Nanobody substitutions against a mannose-6-phosphate isomerase domain protein

The target is a bacterial mannose-6-phosphate isomerase type II C-terminal domain-containing protein: MKFGISDSTAKSIKKPWGSEEWLELNDHYCYKIININSGYRTSLQYHQRKVETLLIKRGEAKVLIGDEWFDMSEGDYFTIHPETQHRILAKTDLELLEVSTPEVDDVIRVEDDSNRPSGKIDSEHR

The starting binder is a 120-residue nanobody: QLQLVESGGGLVQPGGSLRLSCAASGFTIKFYLMAWVRQPHGKGLEYIAQIHSSEDNTYYSDSVKGRFTISRDNAKNTLYLQMNSLKPEDTAMYYCAKSYWEGDRLSFYKGQGTQVTVSS

This is the structural model for those sequences.
């Protein structure tokens, strides 16, 4: 049971890899809770204008920022600036808090797993 | 230090049931994507079942869907595979597997396996 007050109606979006809950979207920022199930990864992506900060509320991740990999866990955070490639790998189930500037559609995907069937393990291990 | 030990295999008649167990040590299974993998003699690996931390998030290959159930007991750090309506083609070595990231590719550590033989 959750109560909130915001400029937008909170919405929950279920995805094959986890979920998003949008707590706020206005002319100044967007604030989301993102859950990524263990064994999934985000697309390899960057933004043209959007700036976002993510904080790991729960779980463990490997995060690519630019050309560098980081191991991150509960309480760790990072900011993604425009033109910076990034990708998040869920070592465990992850809960992330994300605040960003409001350009919510500003995502350019370099590599994307969207065609992979939901829940299916890649049978090839290379 | 990380260890997966499978048990519960054996000889069973077609139509029978078996329950495989996998005792895990060196990590806590509830946090990770876990799987059961089988290998028929002289053939490749088949990933037949997987379970994420969320118990609602499971996957089964078409070959076992409806007959096999993956589960775990987090208090015992143990993964299970309930196998019902067994068929001769289910004969294989069965492995418990834990996910890990190798670079940005998902990989699996397998245990030693337990043999399941379905025969009249």
């Amino acid at each position: 049971m959750k109560f909130g007050i915001s400029d937008s109606t909170a919405k929950s979006i279920k995805k094959p890899w986890g979920s998003e809950e949008w707590l706020e979207l206005n002319d100044h920022y967007c604030y989301k809770i993102i859950n990524i199930n263990s064994g999934y990864r985000t697309s390899l992506q960057y933004h043209q204008r959007k700036v976002e900060t993510l904080l790991i509320k729960r779980g463990e991740a490997k995060v690519l920022i630019g050309d560098e990999w980081f191991d991150m866990s509960e309480g760790d955070y990072f900011t993604i600036h425009p033109e910076t490639q990034h990708r998040i790998l869920a070592k465990t189930d992850l809960e992330l808090l994300e605040v960003s500037t409001p350009e919510v559609d500003d995502v350019i995907r370099v590599e994307d797993d969207s065609n992979r069937p939901s829940g299916k393990i890649d049978s090839e291990h290379r | 230090q990380l260890q997966l030990v499978e048990s519960g295999g054996g000889l069973v008649q077609p139509g029978g049931s078996l329950r495989l167990s996998c005792a895990a040590s060196g990590f806590t299974i509830k946090f990770y994507l876990m799987a059961w993998v089988r290998q028929p003699h002289g053939k490749g690996l088949e990933y037949i079942a997987q379970i994420h931390s969320s118990e609602d998030n499971t996957y089964y290959s078409d070959s076992v869907k409806g007959r096999f159930t993956i589960s775990r007991d987090n208090a015992k750090n143990t993964l299970y595979l309930q196998m019902n309506s067994l068929k001769p083609e289910d004969t294989a070595m069965y492995y418990c597997a834990k996910s890990y990231w190798e670079g940005d590719r998902l990989s699996f550590y397998k245990g030693q396996g337990t043999q399941v033989t379905v025969s009249s």

The site spans the target's loop residues Ser38 to Arg41, Lys91 to Asp93 and Gly119 to Ile121, along with strand residues including Trp69, Arg87 and Leu89. Numbering runs sequentially along each chain and follows no antibody scheme. All structures and binding effects here come from computer prediction, not from laboratory measurement.

Each candidate is made from the best design so far, called the reference, and compared with it. Substitutions are always in the binder.

1. Ser53 packs against and hydrogen-bonds to target Asp93. Does Ser53 to Gly improve predicted binding? Yes, and the candidate becomes the reference. The Gly53 backbone bonds to both Ser38 and Asp93 of the target, and binder Leu33 gains contact with target Gly39. Removing the side chain may let the backbone approach more closely.

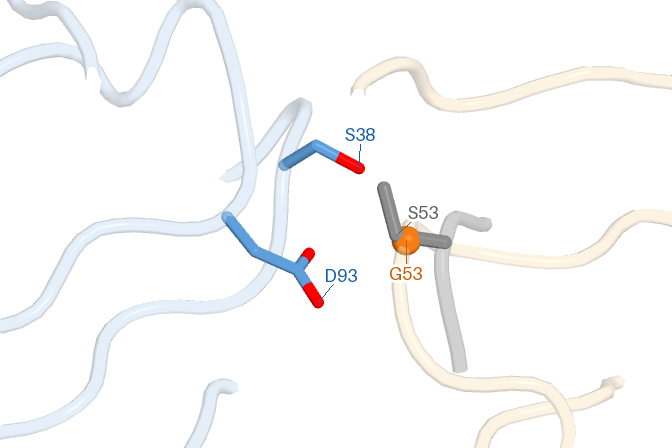
Ser53 to Gly, with the old side chain in gray, the new residue in orange, and target Ser38 and Asp93 in blue. Here and below, any dashes link polar atoms that lie close in one sampled model; the text goes by what most predictions agree on, which may be fewer bonds.

2. Phe31 rests on target Thr92 and shares a backbone hydrogen bond with Asp93, while binder Arg105 has no steady partner. Would Phe31 to Gly with Arg105 to Ser make binding worse or better? Better, by prediction, and both are carried forward. Gly31 keeps the backbone bond and adds one to target Ser38, while Ser105 grazes target Arg41. Target Ser38 also gains a bond to binder His52 and loses the one to Gly53. Less bulk at 31 may help, but neither substitution is tested alone.

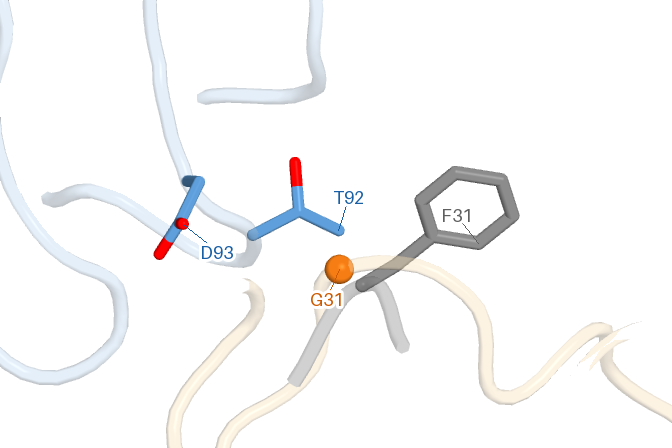
Phe31 to Gly beside target Thr92 and Asp93.

3. Gly31 bonds to target Ser38 and Asp93, and His52 bonds twice to target Ser38 and lies against Tyr40. How does Gly31 to Leu with His52 to Ile stack up against the reference? Far behind in predicted binding. The binder shifts, with Leu31 on target Thr92 and Ile52 on target Asn37, Tyr40 and Pro117. Isoleucine cannot replace histidine's hydrogen bonds, which probably contributes.

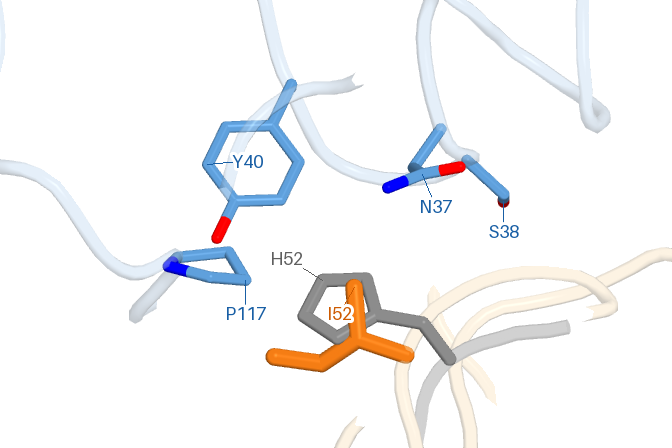
His52 to Ile, with the old binder laid onto the new pose, near target Asn37, Ser38, Tyr40 and Pro117.

4. Leu33 touches target Ser38 and bonds to it through the backbone. Is Leu33 to Thr an improvement in modelled binding? No, a large regression. Thr33 adds hydrogen bonds to target Ser38, but binder His52 loses one and the pose moves. The new hydroxyl may compete for a partner that is already well satisfied.

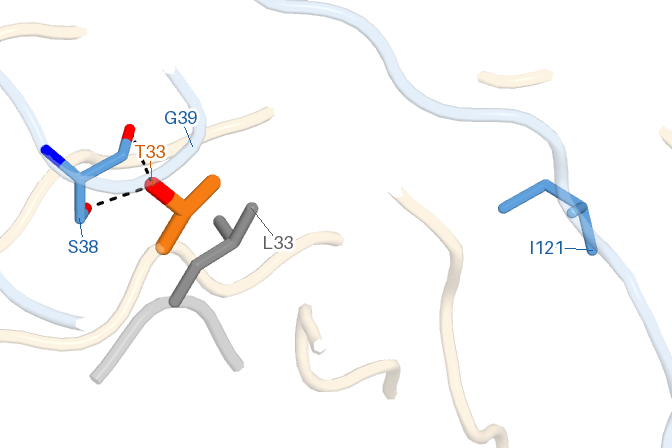
Leu33 to Thr with target Ser38, Gly39 and Ile121.

5. Tyr32 bonds to target Glu60 and lies against Lys91 and Thr92, while the binder's Ser54 backbone bonds to target Asp93. Would Tyr32 to Ser with Ser54 to Phe weaken or strengthen binding? It is predicted to weaken it greatly. No reliable pose emerges, so contacts cannot explain the result. Losing the tyrosine or crowding the loop at 54 could each be responsible.

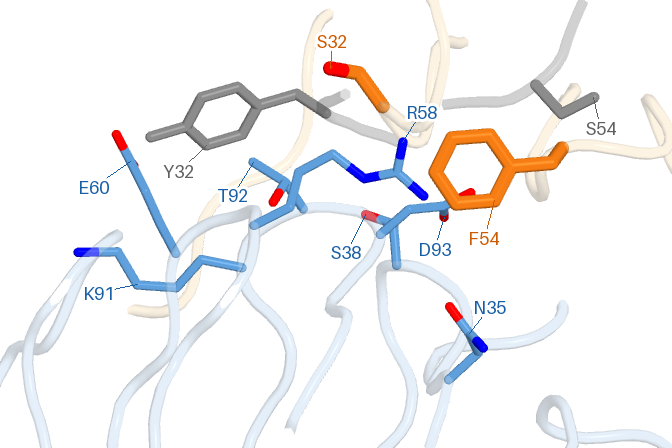
Tyr32 to Ser and Ser54 to Phe near target Glu60, Lys91, Thr92 and Asp93.

6. Gly53 bonds to target Asp93, and Leu106 rests on target Gly39. Where does Gly53 to Tyr with Leu106 to Phe stand against the reference? Far behind in computed binding. The binder cannot be placed with confidence. A ring at 53 may obstruct the backbone's close approach, though its effect is not isolated.

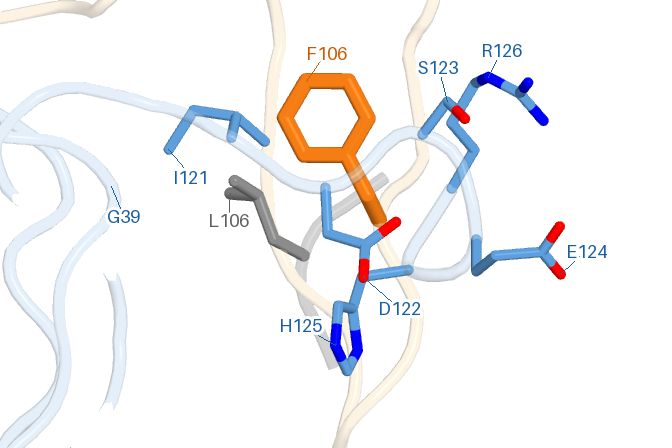
Leu106 to Phe, laid onto the earlier design's pose, near target Gly39, Ile121 and His125.

7. Leu33 sits against target Ser38. Does Leu33 to Tyr improve predicted binding? No, it is a regression. Tyr33 keeps that contact, reaches target Gly39 and Pro117, and bonds to the Pro117 backbone. The pose shifts, and binder His52 and Ser54 lose bonds to target Ser38 and Asp93, respectively. The larger ring seems to gain its contacts at its neighbors' expense.

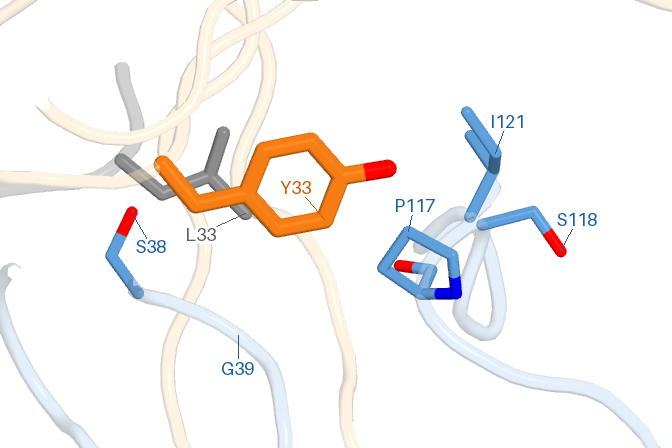
Leu33 to Tyr among target Ser38, Gly39, Pro117, Ser118 and Ile121.

8. Gly53 bonds to target Asp93, while Asp104 forms salt bridges with target Arg41 and Arg87 and touches Trp69 and Leu89. Would Gly53 to Lys with Asp104 to Phe make binding worse or better? Much worse, by prediction. There is no dependable pose to inspect, but phenylalanine cannot form salt bridges, and lysine may be too long for position 53.

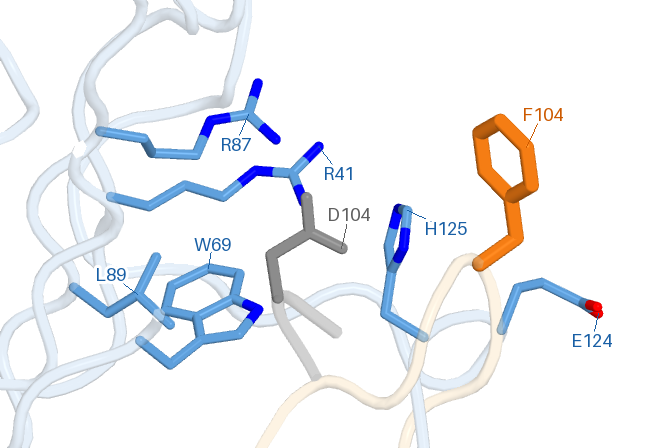
Asp104 to Phe, laid onto the earlier design's pose, near target Arg41, Trp69, Arg87 and Leu89.

9. Trp101 contacts target Gly39 to Arg41 and Leu89 to Lys91, bonding to the Ala90 backbone, and Leu106 touches target Gly39. How does Trp101 to Ala with Leu106 to His compare with the reference? Its modelled binding falls far behind. The binder's placement is uncertain. Losing a ring that bridges two target segments is a plausible cause, though His106 may share the blame.

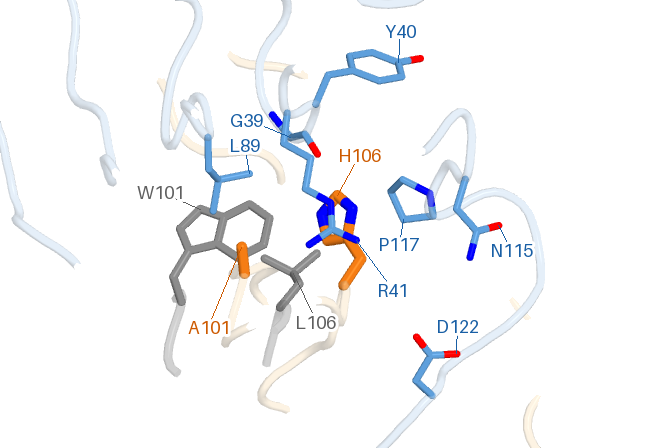
Trp101 to Ala and Leu106 to His near target Gly39, Tyr40, Arg41 and Leu89.

10. Gly53 bonds to target Asp93, and Asp104 pairs with target Arg41 and Arg87. Does Gly53 to Asn with Asp104 to Gln improve computed binding? No, it regresses. In a shifted pose, Asn53 only brushes target Asp93, and binder Tyr32 and Ser54 lose hydrogen bonds. Gln104 hydrogen-bonds to both arginines but forms no salt bridge. The lost charge, the added bulk at 53, or both may matter.

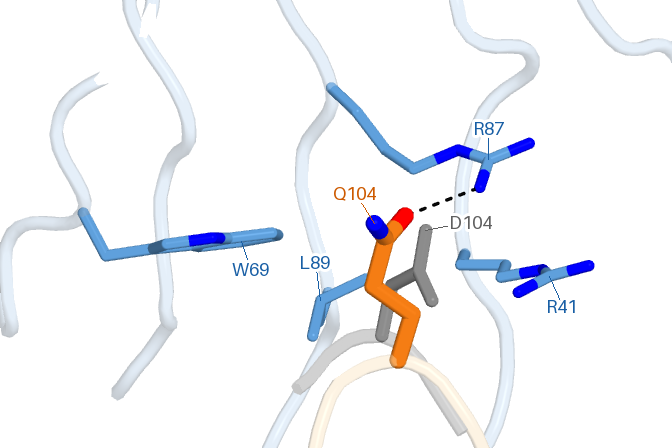
Asp104 to Gln with target Arg41, Trp69, Arg87 and Leu89.

11. Gly103 lightly touches target Lys62, Trp69 and Leu89. Would Gly103 to Val make binding worse or better? Far worse, in the prediction. Valine touches the same residues just as lightly, but the pose moves. Binder Asp104 loses its salt bridge to target Arg87 and its contact with Leu89, and binder His52 loses a bond to target Ser38. Glycine probably permits a loop shape that positions Asp104.

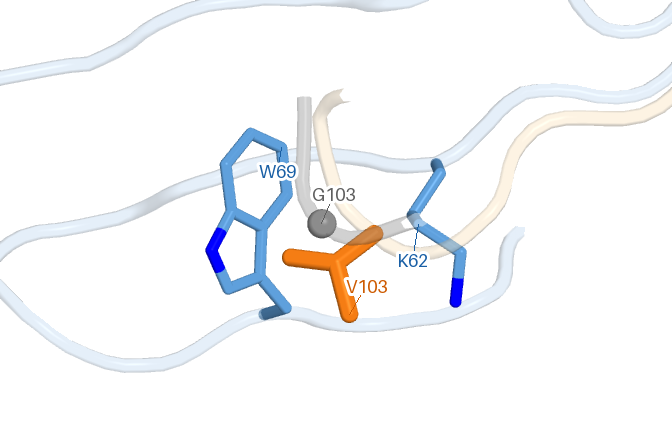
Gly103 to Val beside target Lys62 and Trp69.

12. Trp101 bridges the target segments around Tyr40 and Ala90. How does Trp101 to Tyr stack up against the reference? Behind it in predicted binding. The pose shifts, and Tyr101 bonds to the backbones of target Gly39 and Tyr40 but gives up the Ala90 bond and the packing against Tyr40 and Arg41. The smaller ring appears to fill this space only partly.

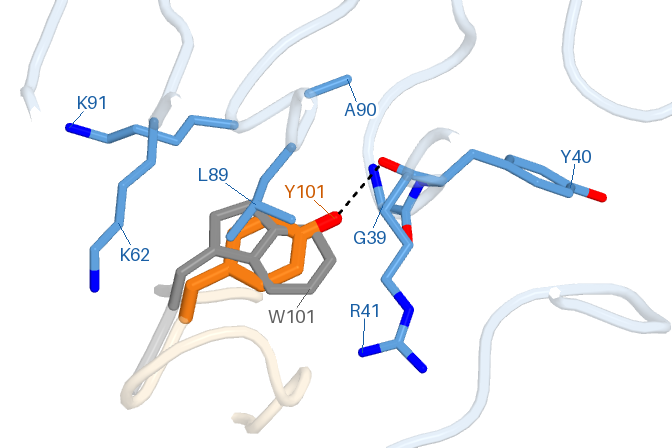
Trp101 to Tyr among target Gly39, Tyr40, Arg41, Leu89, Ala90 and Lys91.

13. Gln50 bonds to the target's Gly119 backbone and touches Ile121, while His52 engages target Ser38 and Tyr40. Is Gln50 to Phe with His52 to Met an improvement in modelled binding? No, a large regression. The binder moves, both new residues meet target Pro117, and Met52 also touches target Asn37 and Tyr40. Hydrophobic packing and new bonds elsewhere apparently fail to replace the original hydrogen bonds.

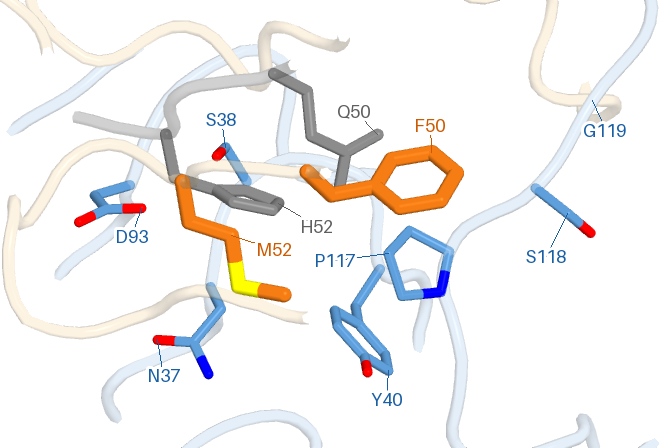
Gln50 to Phe and His52 to Met near target Asn37, Ser38, Tyr40, Pro117 and Gly119.

14. His52 bonds to both the backbone and side chain of target Ser38 and rests on Tyr40. Would His52 to Leu alone weaken or strengthen binding? It is expected to weaken it sharply. In the altered pose, Leu52 contacts only target Asn37. Like isoleucine and methionine, it makes neither bond to Ser38, suggesting that this position needs histidine's polar ring.

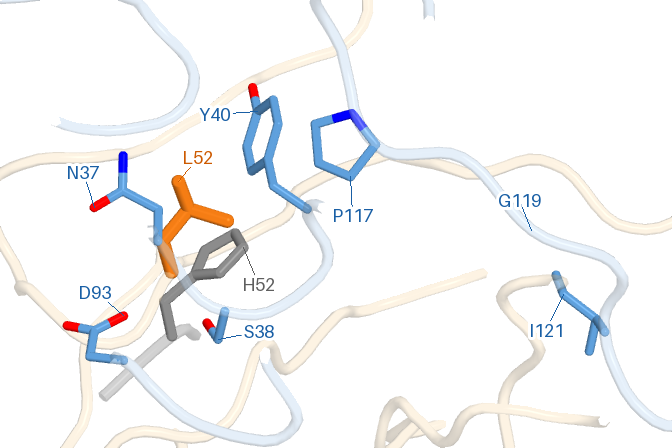
His52 to Leu near target Asn37, Ser38 and Tyr40.

15. Phe108 lies against target Ile121. Where does Phe108 to Trp stand against the reference? Ahead in predicted binding, so this candidate becomes the reference. Trp108 packs against target His125 instead. The larger ring probably helps by reaching farther along this target loop.

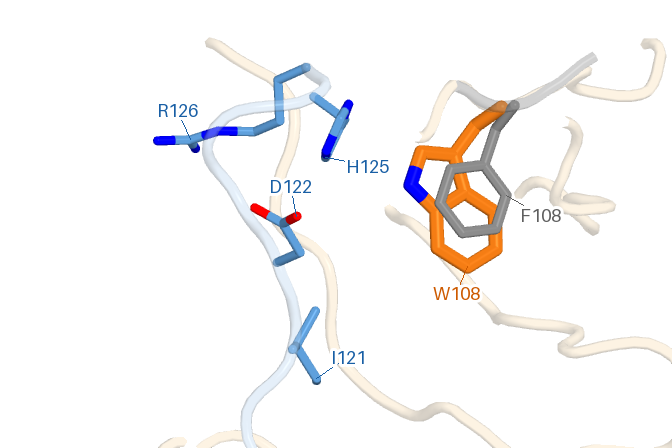
Phe108 to Trp with target Ile121, Asp122, His125 and Arg126.

16. Lys30 grazes target Thr92, and Leu106 rests on target Gly39. Does Lys30 to Asn with Leu106 to Phe improve computed binding? No, it is a regression. Asn30 stays marginal, and Phe106 adds contact with target Ile121. However, binder Gln50 loses its packing against that residue, as does binder Trp101 against target Ala90. The new ring may crowd its neighbors, though a cost at 30 cannot be excluded.

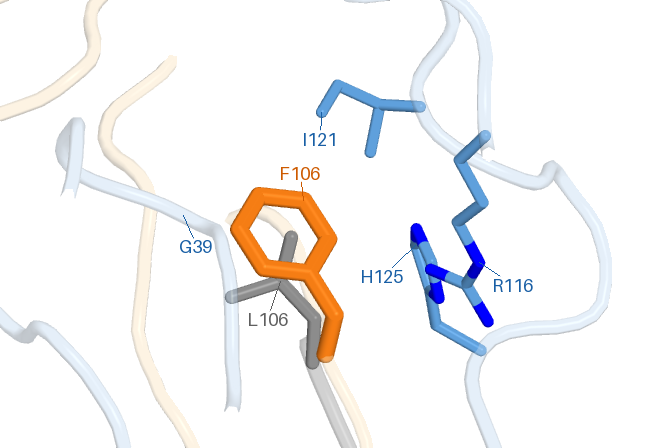
Leu106 to Phe with target Gly39, Arg116, Ile121 and His125.

17. Gly31 bonds to target Ser38 and Asp93, and Gln50 touches target Ile121. Would Gly31 to Leu with Gln50 to Ile make binding worse or better? Worse, as modelled. Leu31 packs against target Arg58, Thr92 and Asp93 but loses the Ser38 bond. Ile50 has no lasting contact, and binder Tyr59 leaves target Gly119. Either substitution could account for the decline.

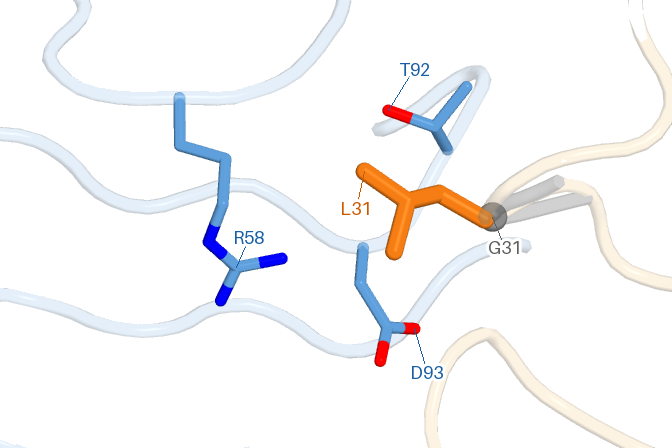
Gly31 to Leu beside target Arg58, Thr92 and Asp93.

18. Leu33 sits against target Ser38, while Ser105 has no steady partner. How does Leu33 to Thr with Ser105 to His compare with the reference? Far behind in predicted binding. His105 only brushes target Arg41, and Thr33 again adds bonds to target Ser38 as binder His52 loses one. The pose shifts, taking binder Tyr47 and Gln50 off target Ile121. Candidate 4 suggests that threonine is enough to explain the drop.

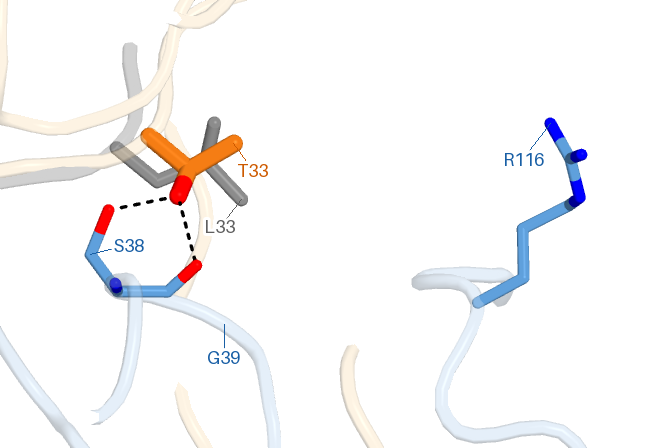
Leu33 to Thr with target Ser38, Gly39 and Arg116.

The best design overall is candidate 15, which carries Phe31 to Gly, Ser53 to Gly, Arg105 to Ser and Phe108 to Trp. Its predicted binding is far better than the starting binder's, and its interface is modelled with confidence.

Its sequence is: QLQLVESGGGLVQPGGSLRLSCAASGFTIKGYLMAWVRQPHGKGLEYIAQIHGSEDNTYYSDSVKGRFTISRDNAKNTLYLQMNSLKPEDTAMYYCAKSYWEGDSLSWYKGQGTQVTVSS

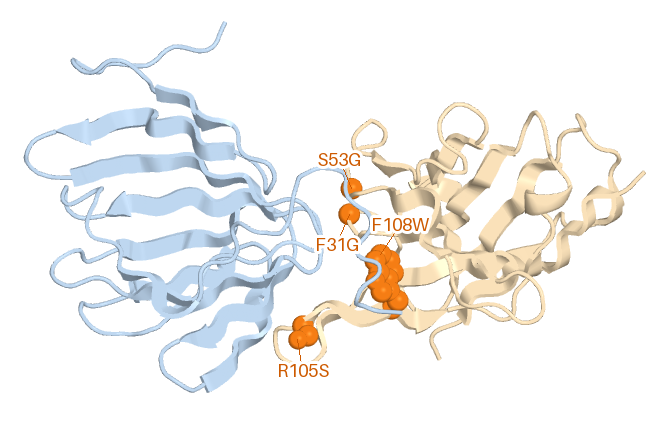
The final complex, with the target in pale blue, the binder in pale orange and the side chains that differ from the start as orange spheres.

The predictions favor a binder that brings its backbone close to target Ser38 and Asp93. That means glycine at binder position 53 and probably at 31, although Gly31 arrives together with Ser105. Nearby, they favor the binder's hydrogen-bonding His52 and nonpolar Leu33, with Tyr32 retained against target Glu60.

In the binder's long loop, the predictions favor a broad Trp101 ring between the target segments around Tyr40 and Ala90, a flexible Gly103, and probably a negative Asp104 facing target Arg41 and Arg87. Binder Trp108 extends the interface to target His125. Keeping binder Gln50 and Leu106 also looks sensible, though the evidence for them, as for Tyr32 and Asp104, comes only from paired substitutions.

The predictions disfavor hydrophobic replacements at binder position 52, threonine or tyrosine at 33, smaller side chains at 101, valine at 103 and, less certainly, bulk at 31 or 53. Extra contacts tend not to help when they displace the pose or disturb the hydrogen bonds around target Ser38.